Side-chain replacements in a nanobody against a GIY-YIG nuclease

The target is a GIY-YIG nuclease family protein from Idiomarina sp. 29L.

Target sequence: MSWFVYILKCSDNTYYTGVTKDLKRRVEEHNGDDKKAAKYTKSRRPVCLFWSEPHESRSSACQREAAIKRMRRTEKVELASGV

Starting nanobody, numbered sequentially along the chain: QVQLQESGGGLVQPGGSLRLSCSASGSVSNIFLMGWYRQALGKQRELVANIDDSGRAAYIDSVKGRFTISRDNAKNMVYLQMNSLKPEDTAVYFCNAQIIYDEGGRRYAQYWGQGTQVTVSS

Modelled complex:
Amino acid sequence: MSWFVYILKCSDNTYYTGVTKDLKRRVEEHNGDDKKAAKYTKSRRPVCLFWSEPHESRSSACQREAAIKRMRRTEKVELASGV
Amino acid sequence: QVQLQESGGGLVQPGGSLRLSCSASGSVSNIFLMGWYRQALGKQRELVANIDDSGRAAYIDSVKGRFTISRDNAKNMVYLQMNSLKPEDTAVYFCNAQIIYDEGGRRYAQYWGQGTQVTVSS
């Protein structure tokens, strides 16, 4: 059972970071499900997967998510480029 | 197993255009995300653009408005139309494919092509 931490690029050229067990489902929810989408992404559709990383636990993914939310824009681009 | 083959690189003048193509073969039914990366001499590889299986695309700032990524899921092709080329776009361009397998839990794999050289020179 894998968790994913992920970054979306939004239509206004900003970034959103989240955690999920199902990348494809979550990207579709952000783009098309007004109840399940985050408020931030709902108003900035379409959103596209920019980067993701698998994790073995929710705790590990959440720690990574928090670290990524503190990153500057250039650091997020470097992260997406590094793999 | 997925194999990626790039084509369409070459020498072009500043302001010119090129269209890169990438063909995916093998176990291609599960490719969630395709993308282009580039590596200039003496530099680290950088993301250029991604496109998901629904056609949603993301670009880095330096190419937005000049480059267009597109994808033909039926042919397992991804393309990069590069317009208004600048000397700083000179690099080897690599195709990338990312797959999520649903065997025994979600598994993640990446595949890379060999690269195609783009040179923008005045």

All structures and binding outcomes here are computed from modeled complexes, not measured.

The first variant has methionine in place of Phe32 in the binder's CDR1, and predicted affinity goes down. Phenylalanine rests against target Lys24 and Leu49, whereas methionine keeps Leu49 and trades Lys24 for Leu23. Both are hydrophobic, but a flat ring probably covers this surface better than a flexible chain. The starting nanobody remains the best design so far.

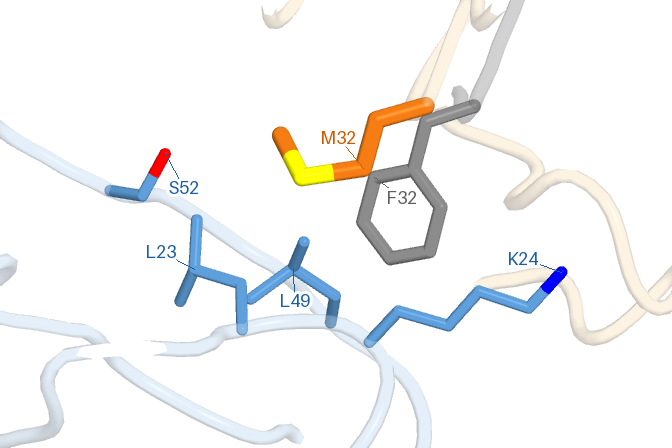
Methionine (orange) in place of Phe32 (gray), with target Leu23, Lys24, Leu49 and Ser52 (blue). These views use one predicted model apiece and draw its polar contacts as dashes; some don't hold up in repeat predictions, and the text doesn't count them.

Arginine in place of Tyr101, in CDR3, sharply loosens modeled binding. Neither side chain touches the target consistently, so the contacts do not explain the loss. The aromatic ring may help to shape the loop, and tyrosine is retained.

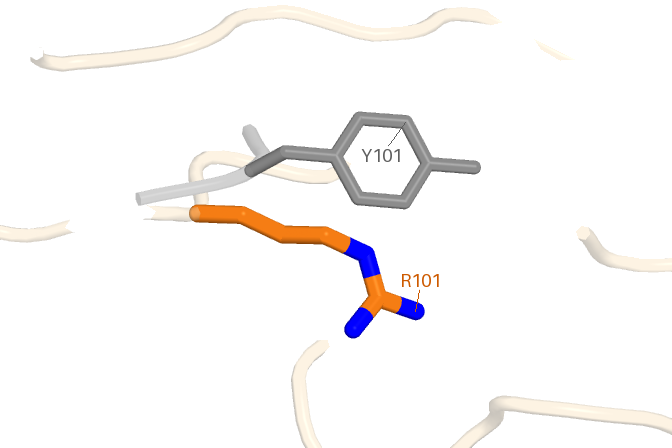
Arginine in place of Tyr101, with no target residue near enough to show.

The expected outcome of phenylalanine in place of Leu33, in CDR1, is a large loss. Leucine makes a hydrophobic contact with target Leu49, while the variant cannot be placed reliably on the target. The site may have too little room for a rigid ring, and leucine stays.

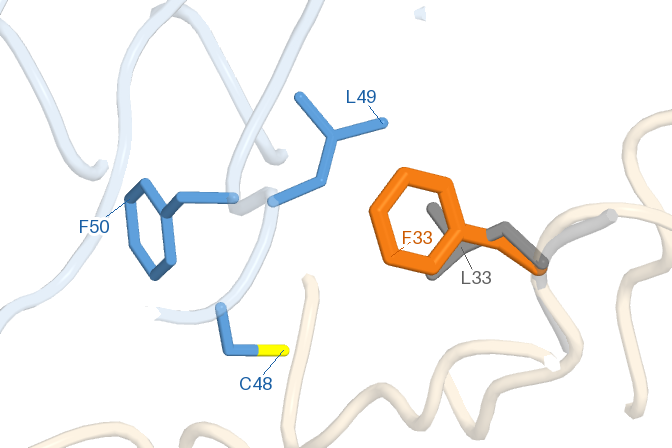
Phenylalanine in place of Leu33, overlaid on the earlier pose, with target Cys48, Leu49 and Phe50.

With tyrosine in place of Asn50, in CDR2, predicted affinity falls steeply. The small amide of asparagine forms a hydrogen bond to the backbone of target Phe50. The variant has no dependable binding orientation, plausibly because a long aromatic side chain cannot fit so close to the target's main chain. Asparagine is kept.

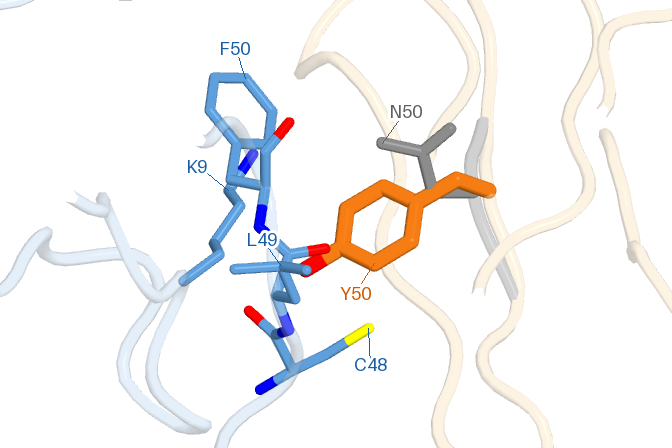
Tyrosine in place of Asn50, overlaid on the earlier pose, with target Lys9, Cys48, Leu49 and Phe50.

Introduced into CDR2, isoleucine in place of Ala58 greatly weakens computed binding. The alanine methyl group sits against target Lys9 and Cys48, and with isoleucine the arrangement of the complex becomes uncertain. A branched side chain probably crowds a spot that alanine already fills, so it is not adopted.

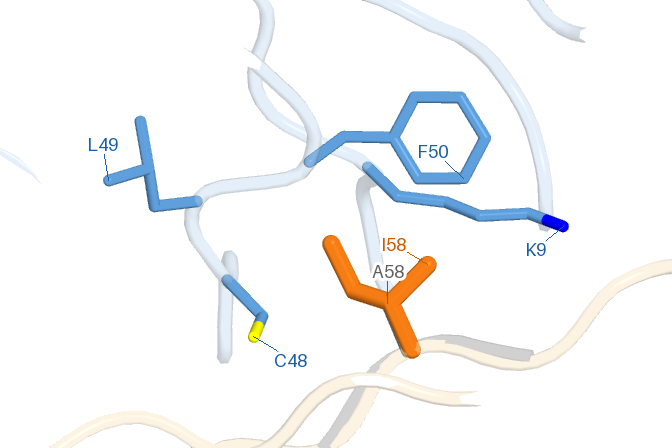
Isoleucine in place of Ala58, overlaid on the earlier pose, with target Lys9, Cys48, Leu49 and Phe50.

For tryptophan in place of Arg56, also in CDR2, the predicted result is a loss. Arginine forms a salt bridge with target Glu28 and lies against Asn31 and Cys48. The variant binds in a different orientation, with tryptophan meeting target Tyr15, Phe50 and Lys76. The charge pair may help to anchor the original arrangement, and arginine stays.

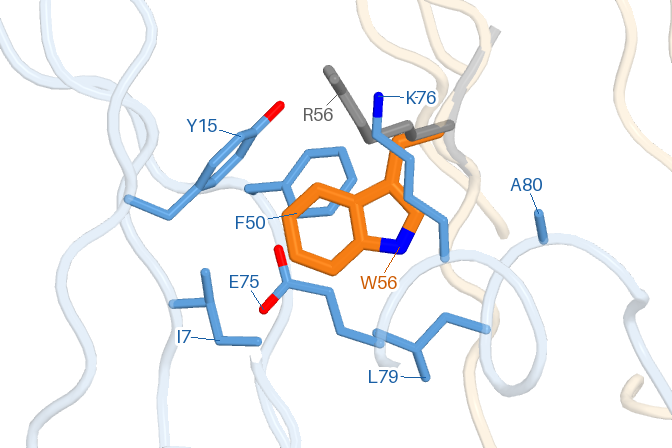
Tryptophan in place of Arg56, with the earlier binder overlaid on the new pose, near target Tyr15, Phe50 and Lys76.

Predicted affinity declines with arginine in place of Tyr59, in CDR2. Either residue forms a backbone hydrogen bond with target Lys9. Elsewhere, binder Leu47 and Arg106 gain contacts with target Ala80 and Asp22, respectively, but binder Asp61 loses its hydrogen bond to target Asn13. That indirect loss may contribute, and the starting design still stands.

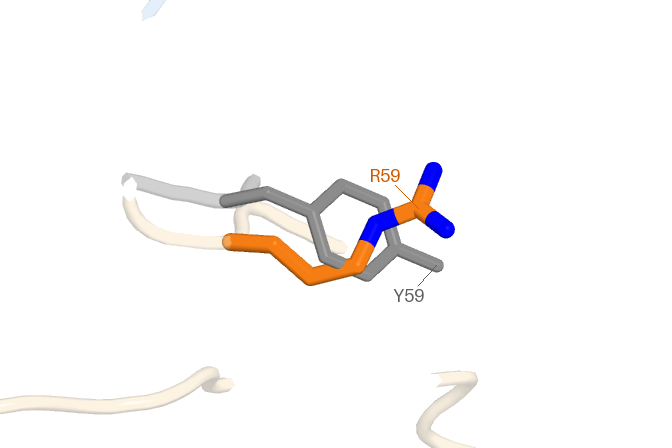
Arginine in place of Tyr59, with no target residue within close range.

Alanine in place of Arg106, in CDR3, leaves modeled binding about the same. Arginine only grazes target Ser2, Phe4 and Lys21, and alanine makes no lasting contact. The long, charged side chain apparently adds little, but removing it brings no advantage and the replacement is set aside.

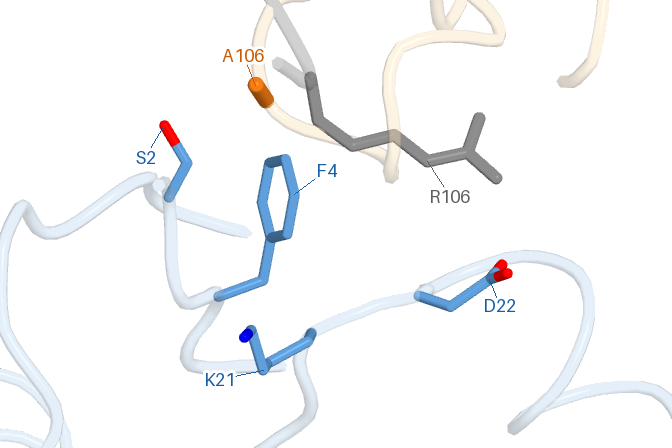
Alanine in place of Arg106, with target Ser2, Phe4, Lys21 and Asp22.

The computed effect of aspartate in place of Leu33 is a severe loss. Where leucine met target Leu49, the model no longer settles on a reliable complex. Burying a carboxylate beside a hydrocarbon side chain is costly, which suggests that this site needs hydrophobic character as well as fit. Leucine again stays.

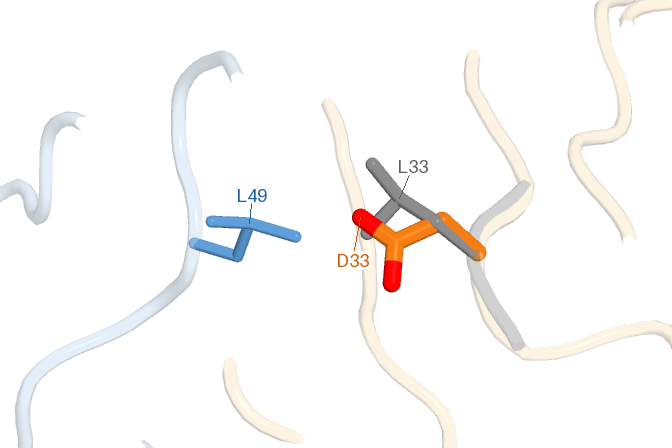
Aspartate in place of Leu33, overlaid on the earlier pose, with target Leu49.

With aspartate in place of Ile99, in CDR3, predicted affinity rises greatly. Neither residue touches the target steadily. Binder Leu47 gains target Ala80, though it also does so in weaker variants, while binder Ser54 loses its hydrogen bond to target Glu28 and binder Arg56 loses target Cys48. These shifts do not account for the gain; aspartate may suit the loop's conformation or exposure to water. This variant becomes the best design so far.

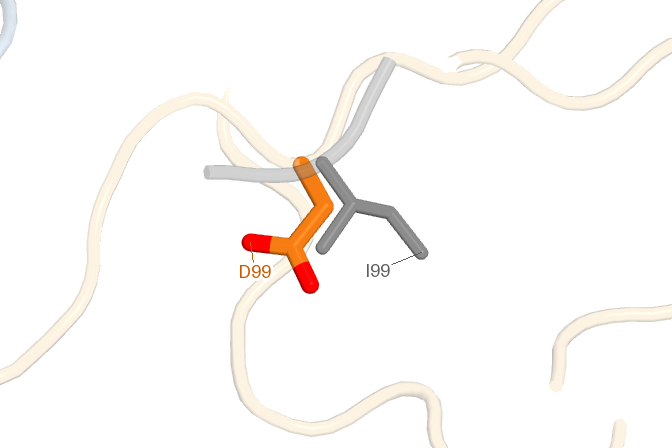
Aspartate in place of Ile99, with no target residue near enough to show.

Built into the Asp99 design, leucine in place of Ile100, in CDR3, roughly preserves expected binding. Isoleucine contacts target Leu23, and leucine reaches Leu49 as well. The two isomers seem to serve this hydrophobic patch equally, so an added contact need not be an improvement. Isoleucine is retained.

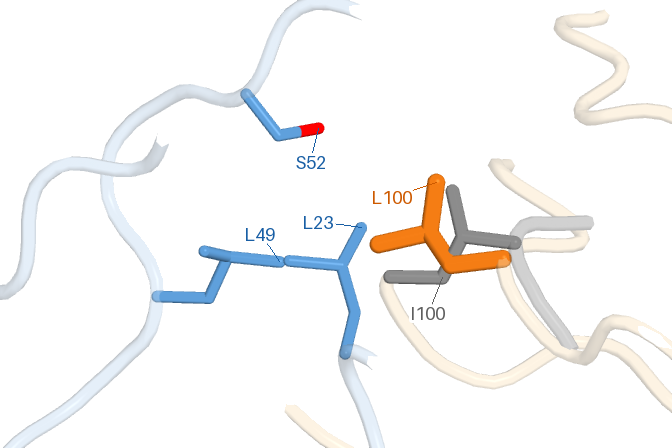
Leucine in place of Ile100, with target Leu23, Leu49 and Ser52.

The predicted outcome of lysine in place of Tyr108, in CDR3, is an improvement. Tyrosine lies against target Phe4 and Pro54, whereas lysine gives up those contacts and forms a hydrogen bond to the backbone of target Ser52. A flexible chain tipped with a hydrogen-bond donor appears to suit this strand better than the ring does. The best design so far now carries Asp99 and Lys108.

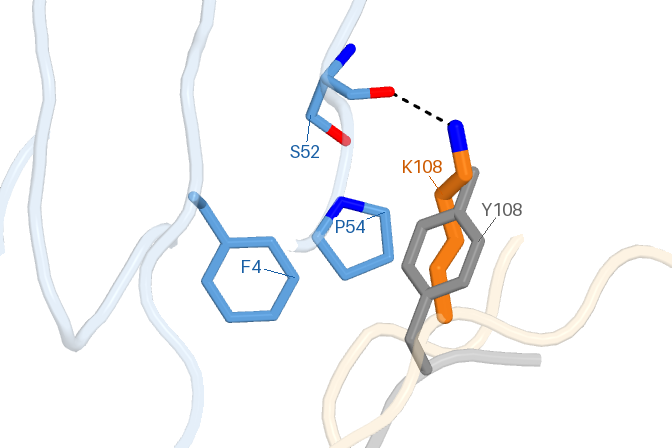
Lysine in place of Tyr108, with target Phe4, Ser52 and Pro54.

Computed affinity stays about level with tyrosine in place of Phe32. In the best design so far, phenylalanine touches target Lys24, Val27 and Leu49, and tyrosine keeps all but Val27. Binder Arg56 and Tyr101 pick up target Cys48 and Lys24, respectively. Read alongside the methionine variant, this suggests that the ring matters and the hydroxyl is merely tolerated. Phenylalanine stays.

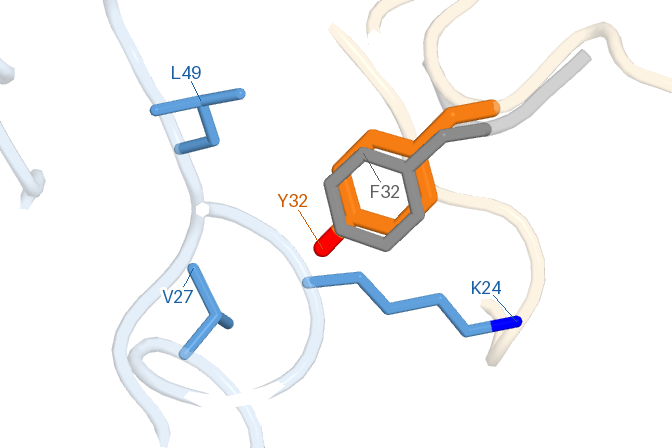
Tyrosine in place of Phe32, with target Lys24, Val27 and Leu49.

Threonine in place of Leu33 weakens modeled binding drastically. Shorter and more polar, it only brushes target Leu49, which leucine meets firmly. Since phenylalanine and aspartate also fare badly, the position seems to need both the shape and the hydrophobicity of leucine, which is kept.

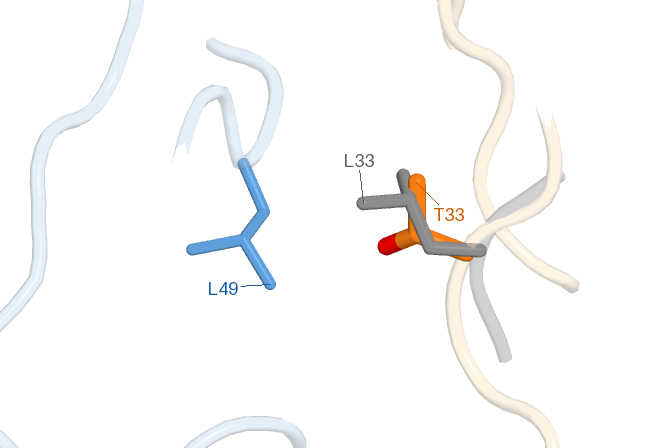
Threonine in place of Leu33, with target Leu49.

For threonine in place of Ala57, in CDR2, the expected result is essentially no change. Both residues have only a glancing contact with target Cys48, although binder Arg56 regains its own contact with that cysteine. Position 57 appears to have more room than neighboring position 58, but the replacement is not carried forward.

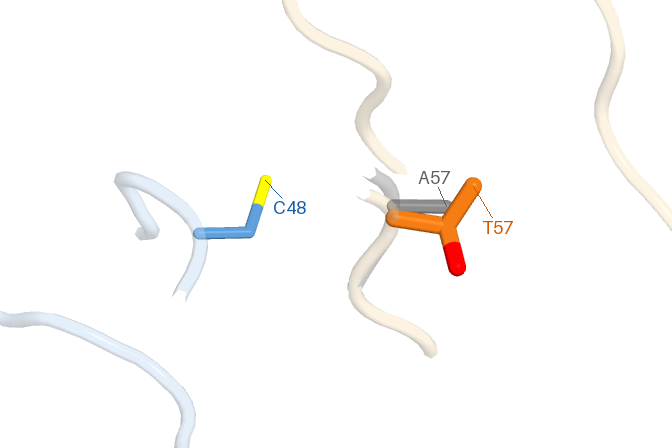
Threonine in place of Ala57, with target Cys48.

Predicted affinity holds roughly steady with phenylalanine in place of Tyr101. Tyrosine has no persistent contact, and phenylalanine just skims target Phe4. The hydroxyl thus seems dispensable, while the large loss with arginine points to a role for the ring, perhaps within CDR3 itself. Tyrosine is retained.

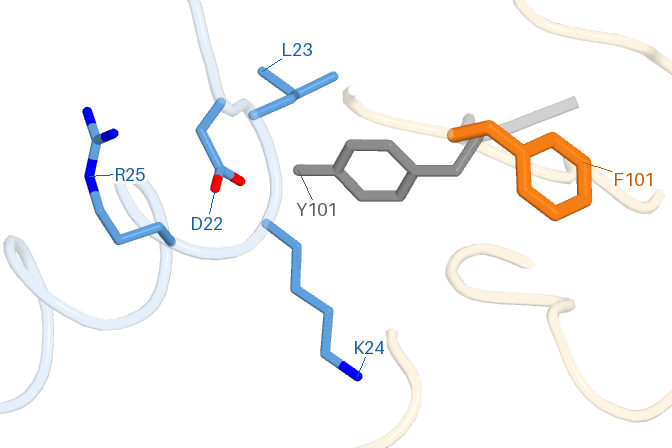
Phenylalanine in place of Tyr101, with target Asp22, Leu23, Lys24 and Arg25.

The best design overall has aspartate in place of Ile99 and lysine in place of Tyr108. It is predicted to bind far better than the starting nanobody, and its interface is modeled with confidence.

Final sequence: QVQLQESGGGLVQPGGSLRLSCSASGSVSNIFLMGWYRQALGKQRELVANIDDSGRAAYIDSVKGRFTISRDNAKNMVYLQMNSLKPEDTAVYFCNAQDIYDEGGRRKAQYWGQGTQVTVSS

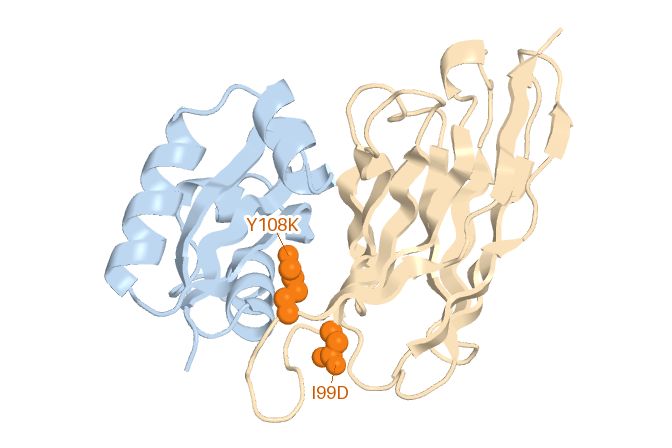
The final complex, with the target in pale blue, the binder in pale orange, and binder Asp99 and Lys108 as orange spheres.

Against this target, the predictions favor closely fitted hydrophobic side chains over the patch formed by target Leu23, Val27 and Leu49: an aromatic ring at binder position 32, leucine at 33, and isoleucine or leucine at 100. Along the target's strands, they favor the compact binder residues Asn50, bonded to the backbone of target Phe50, and Ala58, against target Lys9 and Cys48. Binder Arg56 pairs with target Glu28, and binder Lys108 reaches the backbone of target Ser52. Binder Leu47, Asp53 and Asp61 also support the interface, meeting target Phe50, Lys24 and Arg73, respectively, although no variant tests them.

Side chains with little direct contact matter too: the predictions favor aspartate at binder position 99, an aromatic ring at 101 and tyrosine at 59, while 57 and 106 tolerate the replacements tried. They argue against added bulk at 50 and 58, large aromatic or small polar residues at 33, methionine at 32, tryptophan at 56, and arginine at 59 or 101.